# Fitting a helical minibinder to a DNA repair methyltransferase

A surface that mixes exposed hydrophobic side chains with charged ones poses a chemical problem: a binder must cover the former without stranding the latter away from water. The target here, a methylated-DNA--[protein]-cysteine S-methyltransferase from Spirochaetia (possibly one domain of it), offered such a surface. All structures and binding outcomes below were computed, not measured.

Target sequence: MHRKAFYEPGNAVGGSSLLPGGKSSIPRKKNQFLWKYVAGFSYYRTMKSMESITWHLESLNNGCALVATSERGIAALYLGNDETRLLEDLRQDFPHSSLAPEKNFQPVLNSDGRPAMPVPPLDLRGTEFQRKVWHALQSIPEGQTRTYGEIAASTGNPGAARAVGQACGANRLAVLVPCHRALPANGGMGGFRWGAHWKEWLLQMEAVPRRKTA

Starting 94-residue binder: MSREEVIEKFIMEETWREFKFFFDPLMEVLEDEEDKKNLSEVKEVIEEGDLEKLYRLLKEKYELYKSKDPVVAKLFEEFMESIKEKVEELRRRR

The two are predicted to dock like this:
């Protein structure tokens, strides 16, 4: 259904009976190029509309959150101080989706950054390893942290600390998949997709001692 | 800028980006003088940034070509349909 091919003016599902207005005479070379552009444009519009993503913005004490939702659940939660930048990040993560604002939403976060309700369904898009890491992160209680190496061991992959760090960087769901609770063994803060000040803010709100960012 | 202004700007930018991606190459490949004139009129409205005016102009061009050149008419129909929902969404927000 969503794989409808190009609409061809002369021979799609109804052939020439679908053409607007009168009948064309002999096709010109110009019309062959235009037909190709029309077909390509129609195909692009069809592919883009195959997945619908709605989004909304929430105000937090430290800035704002952009929340994006698919049919399967929350597919993205970004933190930032520039709403326009957050929307550009959404375009980059979902370049082939129909992106529309949602007016009637329930907040996902409280203004202090904690989840506002029981965790809603999440749409975790990643490799099997990434999802194992993200599930392990969800098991770390508020106020606690784990090293990347400890997380790697818990997934059955001791020694994969660097790959765990990469999986944390691939996380699209700030807070709900709490990658801010993952730290390097060297005692530093490590990276955070949404910036060091957000990682510090979340850890401070959870009463974890302050750390320096990498 | 207010949050509603950010939302409206996002809708507007998405609409223009998609439209221009498909429209701009046509200005370079068409040779027929009547077609060039009609596309130049569309380009002027693009530069004005008025999606409502763009929608009305595309409908006018569709009607103009409907009995003359069905492939060109279909082109204008596809452009018109590509922005229709965004124009309606912006109306609902105002």
């Amino acid at each position: 259904m969503h794989r409808k091919a190009f609409y061809e003016p002369g021979n799609a599902v109804g052939g020439s009976s679908l053409l607007p207005g009168g009948k064309s005479s002999i096709p010109r070379k110009k019309n062959q190029f235009l037909w190709k552009y029309v077909a390509g444009f129609s195909y692009y519009r069809t592919m883009k509309s195959m997945e619908s993503i709605t989004w909304h913005l929430e105000s937090l004490n430290n800035g704002c959150a952009l929340v994006a939702t698919s049919e399967r659940g929350i597919a993205a939660l970004y933190l930032g101080n520039d709403e326009t930048r957050l929307l550009e990040d959404l375009r980059q993560d979902f370049p082939h989706s129909s992106l529309a604002p949602e007016k009637n939403f329930q907040p996902v976060l409280n203004s202090d950054g904690r989840p506002a309700m029981p965790v809603p369904p999440l749409d975790l898009r990643g490799t099997e390893f990434q999802r194992k890491v993200w599930h392990a992160l969800q098991s770390i209680p508020e106020g606690q942290t784990r090293t990347y190496g400890e997380i790697a061991a818990s997934t059955g992959n001791p020694g994969a600390a660097r790959a765990v760090g990469q999986a944390c960087g691939a996380n699209r769901l700030a807070v709900l998949v709490p990658c801010h609770r993952a730290l390097p063994a060297n005692g530093g803060m490590g990276g955070f997709r949404w910036g060091a000040h957000w990682k510090e803010w979340l850890l401070q709100m959870e009463a974890v001692p302050r750390r320096k960012t990498a | 800028m207010s949050r509603e202004e950010v939302i409206e700007k996002f809708i507007m930018e998405e609409t223009w980006r998609e439209f221009k991606f498909f429209f701009d190459p046509l200005m370079e490949v068409l040779e027929d003088e009547e077609d060039k004139k009609n596309l130049s009129e569309v380009k002027e409205v693009i530069e004005e940034g008025d999606l409502e005016k763009l929608y009305r102009l595309l409908k006018e061009k569709y009607e103009l070509y409907k009995s003359k050149d069905p492939v060109v008419a279909k082109l204008f129909e596809e452009f018109m349909e590509s922005i229709k929902e965004k124009v309606e969404e912006l109306r609902r927000r105002r």

Each mutant was made from the best design so far, the incumbent, and compared with it. Mutations always refer to the binder.

## The binder's first and fourth helices

The p.Phe10Tyr mutation, in the first helix, was predicted to make the binder less sticky. Phe10 had packed against target Trp55, Leu87, Arg91 and Leu99, but the mutant had no reliable pose. The added hydroxyl was probably hard to accommodate in these largely nonpolar surroundings.

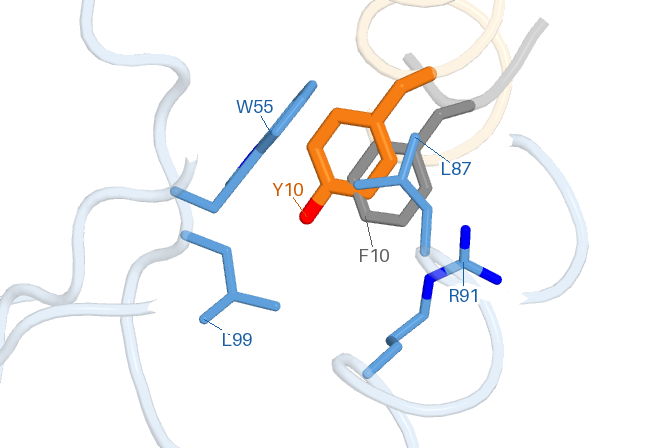
p.Phe10Tyr beside target Trp55, Leu87, Arg91 and Leu99, with the old side chain gray, the new one orange and target residues blue. Dashes in these pictures mark polar contacts in a single prediction; the text goes by what most predictions agree on, which may be fewer bonds.

With p.Ser82Tyr, in the fourth helix, the predicted interaction was essentially unaffected. Tyrosine lay against target Phe41 and Arg45 as serine had, its ring finding no new partner.

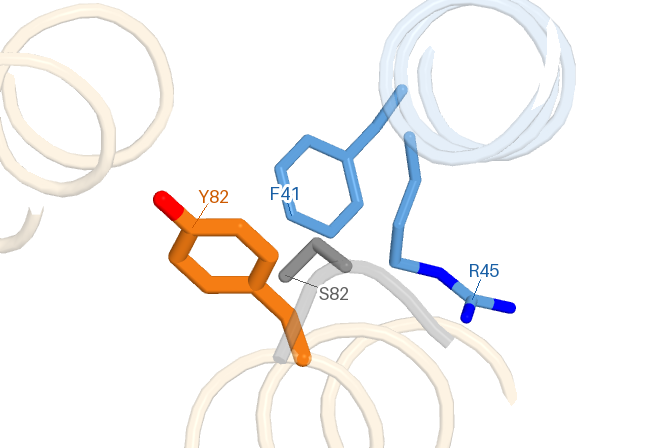
p.Ser82Tyr with target Phe41 and Arg45.

Given p.Glu89Asp, further along that helix, the model expected about the same binding. Both acids only grazed target Pro101, so shortening the side chain apparently sacrificed little.

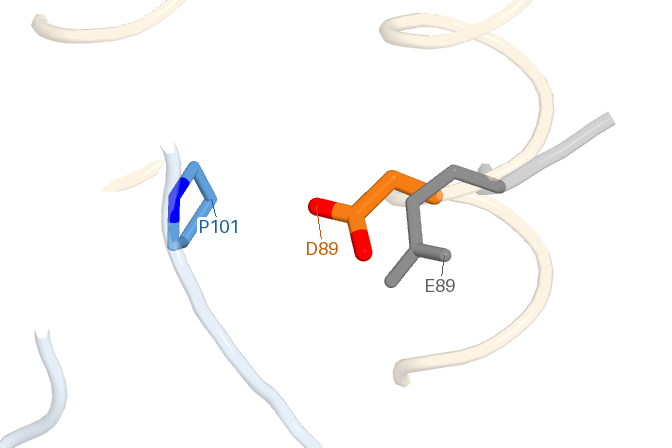
p.Glu89Asp with target Pro101.

The p.Glu14Tyr change seemed to hurt predicted binding. In the first helix, Glu14 had formed salt bridges with target Lys48 and Arg91 and packed against the latter. The mutant could not be placed with confidence, plausibly because a neutral ring could not replace that charge pairing.

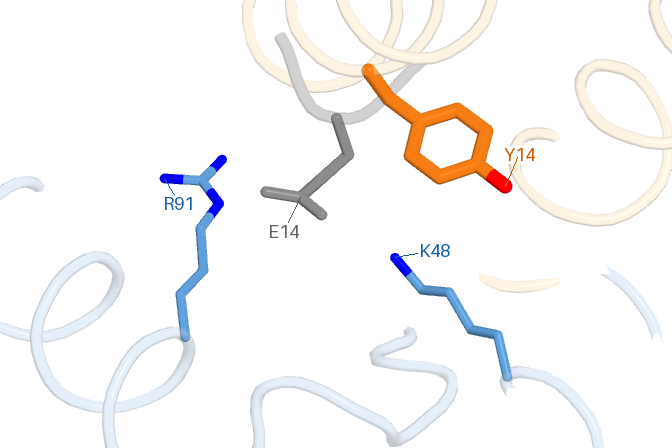
p.Glu14Tyr, laid onto the earlier design's pose, with target Lys48 and Arg91.

## The target's helical face

The p.Pro70Glu mutation left the modelled binder about as sticky as before. Pro70, at the start of the fourth helix, had no consistent partner. Glutamate reached target Trp35, without evident benefit.

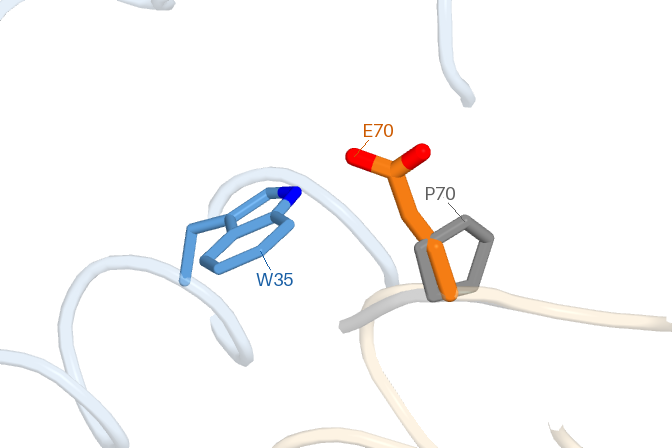
p.Pro70Glu with target Trp35, the old binder laid onto the new pose.

Under p.Ser82Pro, the computed interaction was neither favoured nor disfavoured. Proline kept the contact with target Arg45 but not Phe41, while binder Glu78 gained a hydrogen bond to target Ser42. Position 82 thus tolerated very different shapes.

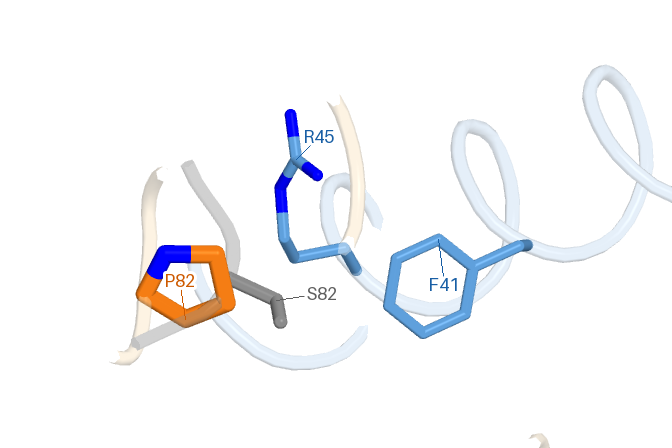
p.Ser82Pro with target Phe41 and Arg45.

For p.Glu78Met, also in the fourth helix, expected binding was little altered. Methionine gave up the salt bridge to target Arg45, retained Phe41 and added Val38, while binder Arg17 came near the like-charged target Lys48. Better packing may have offset poorer electrostatics.

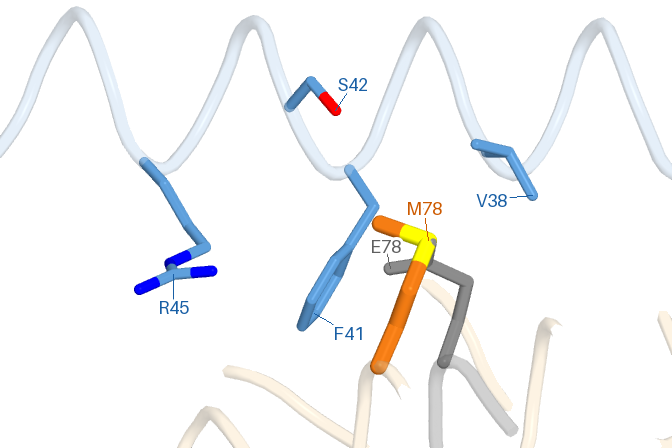
p.Glu78Met with target Val38, Phe41, Ser42 and Arg45.

The p.Leu30Trp change, in the loop after the first helix, did little in the prediction. Tryptophan rested on target Lys30 and Leu34, just as leucine had.

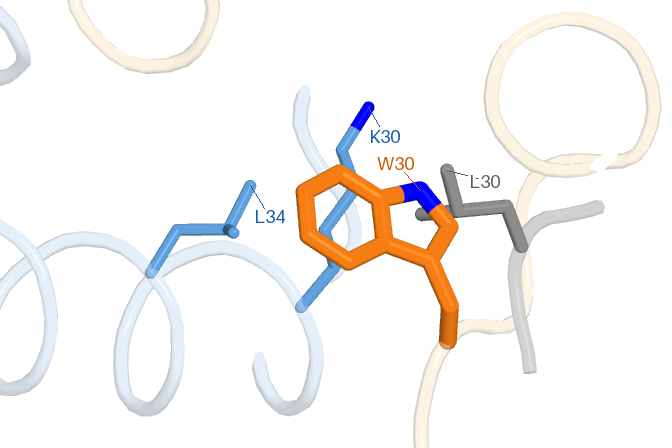
p.Leu30Trp with target Lys30 and Leu34.

## Charged residues of the binder's first helix

The p.Arg3Ile mutation rendered the modelled binder less sticky. Arg3 had packed on target Leu57, hydrogen-bonded to its backbone and to Ser59, and paired with Glu83. Isoleucine could supply none of those polar interactions, which may explain why no dependable pose emerged.

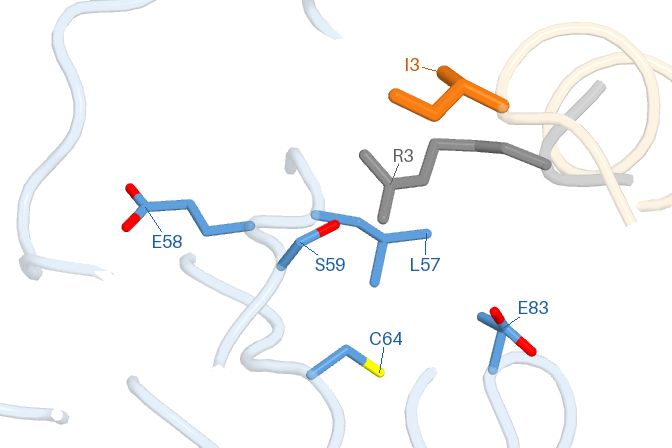
p.Arg3Ile with target Leu57, Glu58, Ser59, Cys64 and Glu83.

With p.Glu18Gly, the interaction was predicted to be disfavoured. Glu18 had lain against target Tyr44, whereas the mutant's placement was uncertain. Glycine removed that side chain and may also have loosened the helix.

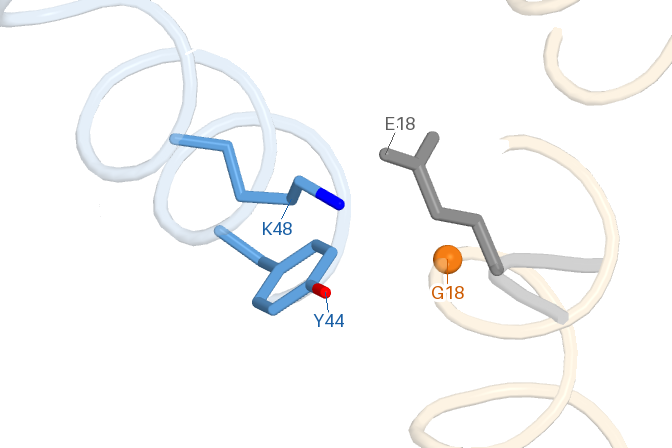
p.Glu18Gly with target Tyr44 and Lys48.

Given p.Glu14Asp and p.Glu18Ile together, the model expected diminished binding, and it found no convincing pose. Aspartate kept the charge but perhaps fell short of target Lys48 and Arg91; isoleucine replaced the glutamate beside target Tyr44. Neither mutation could be blamed individually.

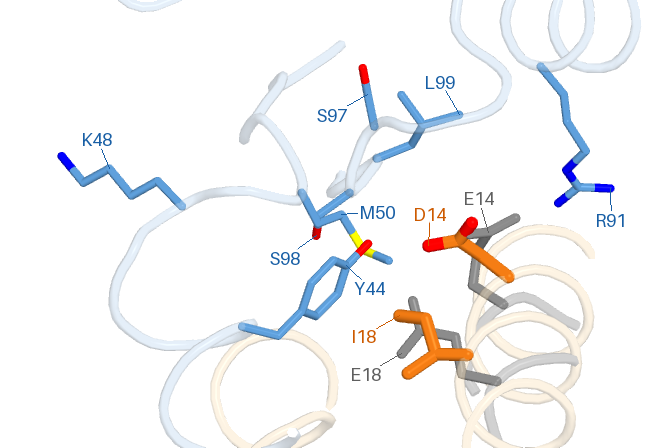
p.Glu14Asp and p.Glu18Ile with target Tyr44, Lys48, Met50, Arg91, Ser97, Ser98 and Leu99.

## Target Pro101 and the edges of the interface

The p.Glu89Ile change helped predicted binding greatly, and this mutant became the incumbent. Isoleucine packed on target Pro101, which glutamate and aspartate had only brushed, suggesting that the nonpolar ring suited a hydrocarbon partner.

The pose also shifted. Binder Val6, Lys9 and Glu18 gained contacts with target Leu57, Thr84 and Phe41, respectively. Binder Arg3 lost its salt bridge to target Glu83, and binder Ile7 and Leu30 left target Trp55 and Leu34. The benefit may therefore have been partly indirect.

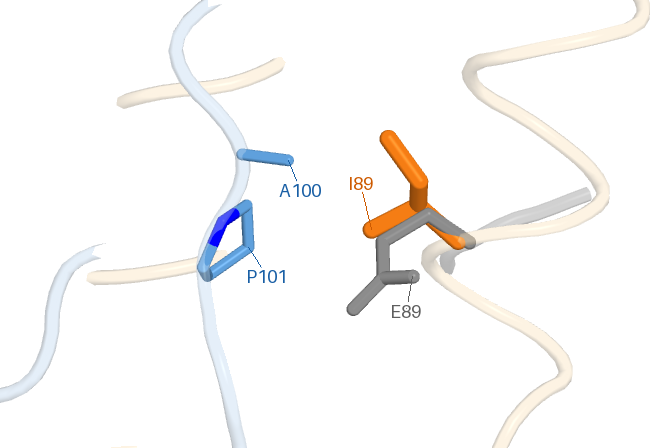
p.Glu89Ile with target Ala100 and Pro101, the old binder laid onto the new pose.

On this background, p.Pro70Glu again made the binder no more or less sticky in the model. Proline had lacked a steady contact, and glutamate merely skimmed target Pro20 and Gly21.

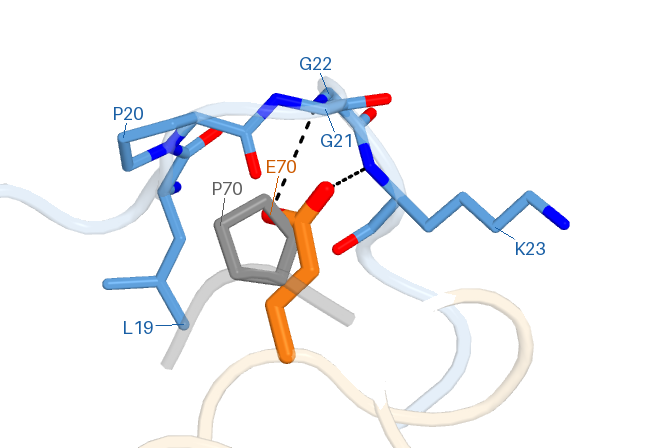
p.Pro70Glu with target Leu19, Pro20, Gly21, Gly22 and Lys23.

Under p.Pro25Ser, the predicted interaction was strongly disfavoured. Pro25, in the first helix, had packed on target Tyr37; serine held no lasting contact, and the binder adopted a different pose. Proline probably contributed a nonpolar surface for the aromatic ring, a particular helix shape, or both.

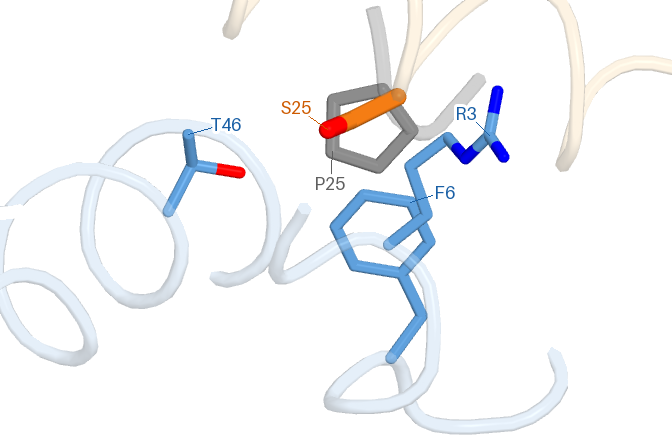
p.Pro25Ser with target Arg3, Phe6 and Thr46, the old binder laid onto the new pose.

Given p.Arg93His, near the end of the fourth helix, the model expected improved binding, and the mutation was carried forward. Arginine had scarcely reached target Lys103 and Asn104. Histidine packed on Pro101 and Lys103 and hydrogen-bonded to the Lys103 backbone. A compact, mostly neutral ring presumably suited a lysine neighbour better than another positive charge did.

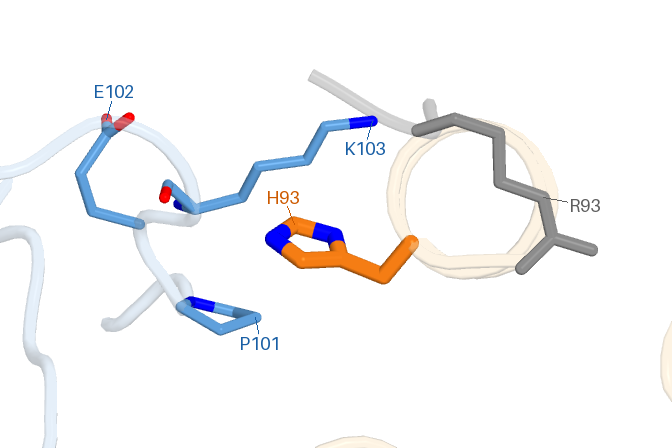
p.Arg93His with target Pro101, Glu102 and Lys103.

## Around target Leu34 and Phe41

Together, p.Val72Leu and p.Glu78Leu seemed to help predicted binding, and both entered the incumbent. The pose shifted, and Leu72 packed on target Leu34, which valine had barely reached. Leu78 still lay against target Phe41, Ser42 and Arg45, but without glutamate's hydrogen bond to Ser42 or salt bridge to Arg45. Fuller hydrophobic coverage was a plausible cause, although neither mutation was tested alone, and methionine at 78 had brought no gain.

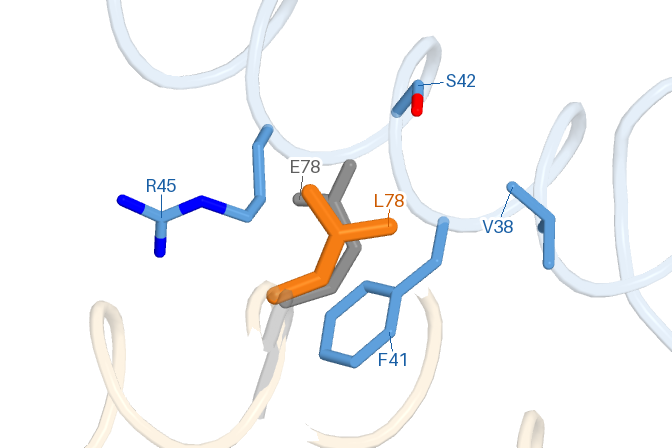
p.Glu78Leu with target Val38, Phe41, Ser42 and Arg45.

The p.Val71Ala mutation made the modelled binder stickier and was retained. Valine had packed on target Leu34; alanine touched both Leu34 and Trp35, while binder Glu18 lost contact with target Phe41. The smaller side chain may have let the fourth helix settle closer.

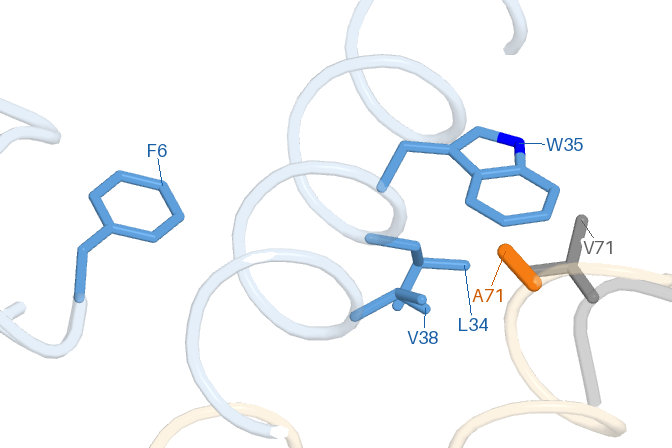
p.Val71Ala with target Phe6, Leu34, Trp35 and Val38.

With p.Phe22Arg and p.Glu85Arg combined, the computed interaction was heavily disfavoured. Phe22, in the first helix, had packed on target Gly40, Phe41 and Tyr44, and Glu85, in the fourth, had paired with target Arg45. In the mutant's different pose, Arg22 had no stable partner and Arg85 only grazed target Ser98. Lost aromatic packing, charge reversal or both could have been responsible.

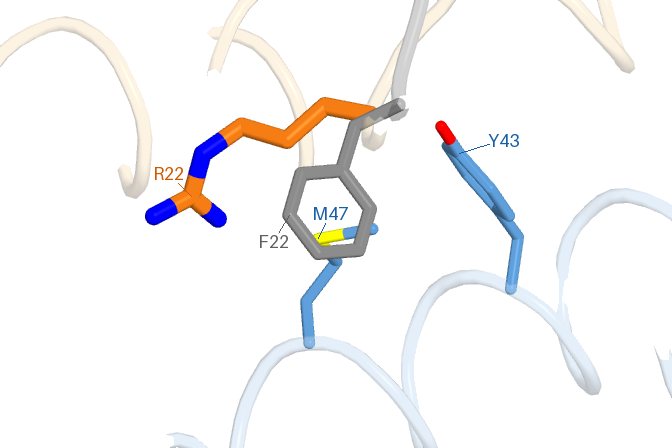
p.Phe22Arg with target Tyr43 and Met47, the old binder laid onto the new pose.

## The interface as a whole

The best design carried p.Val71Ala, p.Val72Leu, p.Glu78Leu, p.Glu89Ile and p.Arg93His. It was predicted to bind far better than the starting design, with a confidently modelled interface.

Final binder: MSREEVIEKFIMEETWREFKFFFDPLMEVLEDEEDKKNLSEVKEVIEEGDLEKLYRLLKEKYELYKSKDPALAKLFELFMESIKEKVEILRRHR

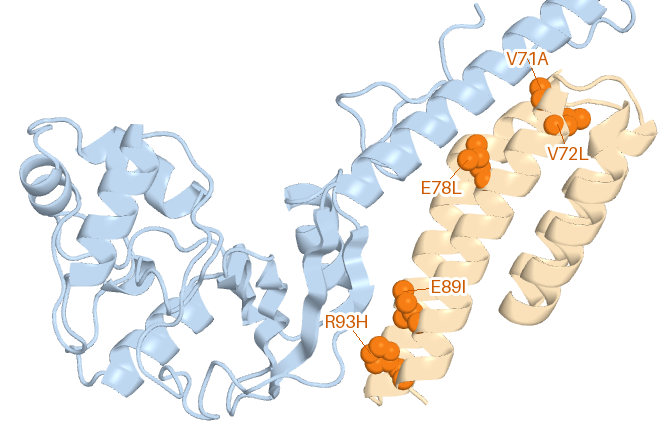
The final complex, with the target pale blue, the binder pale orange and side chains that differ from the start as orange spheres.

The predictions favoured nonpolar coverage of the target's helical face. Binder Phe22 and Pro25 met the aromatic stretch from target Tyr37 to Tyr44, supported by binder Leu26, Leu75 and Phe79. A small residue was preferred at binder position 71, beside target Leu34 and Trp35, and leucines at 72 and 78 were favoured as a pair. Elsewhere, the model preferred phenylalanine at 10 against target Trp55 and Leu87, a hydrophobic side chain at 89 on target Pro101, and histidine at 93 by the target Lys103 backbone.

Acidic residues complemented the target's positive charges: binder Glu13 and Glu14 faced Arg91, Glu85 faced Arg45, and Asp35 and Asp69 faced Lys30. The substitutions tried at binder positions 30, 70 and 82 made little difference. The predictions argued against a hydroxyl on Phe10, serine at 25, tyrosine at 14, glycine at 18, the paired Asp14 and Ile18, paired arginines at 22 and 85 and, at least in the starting pose, isoleucine in place of Arg3.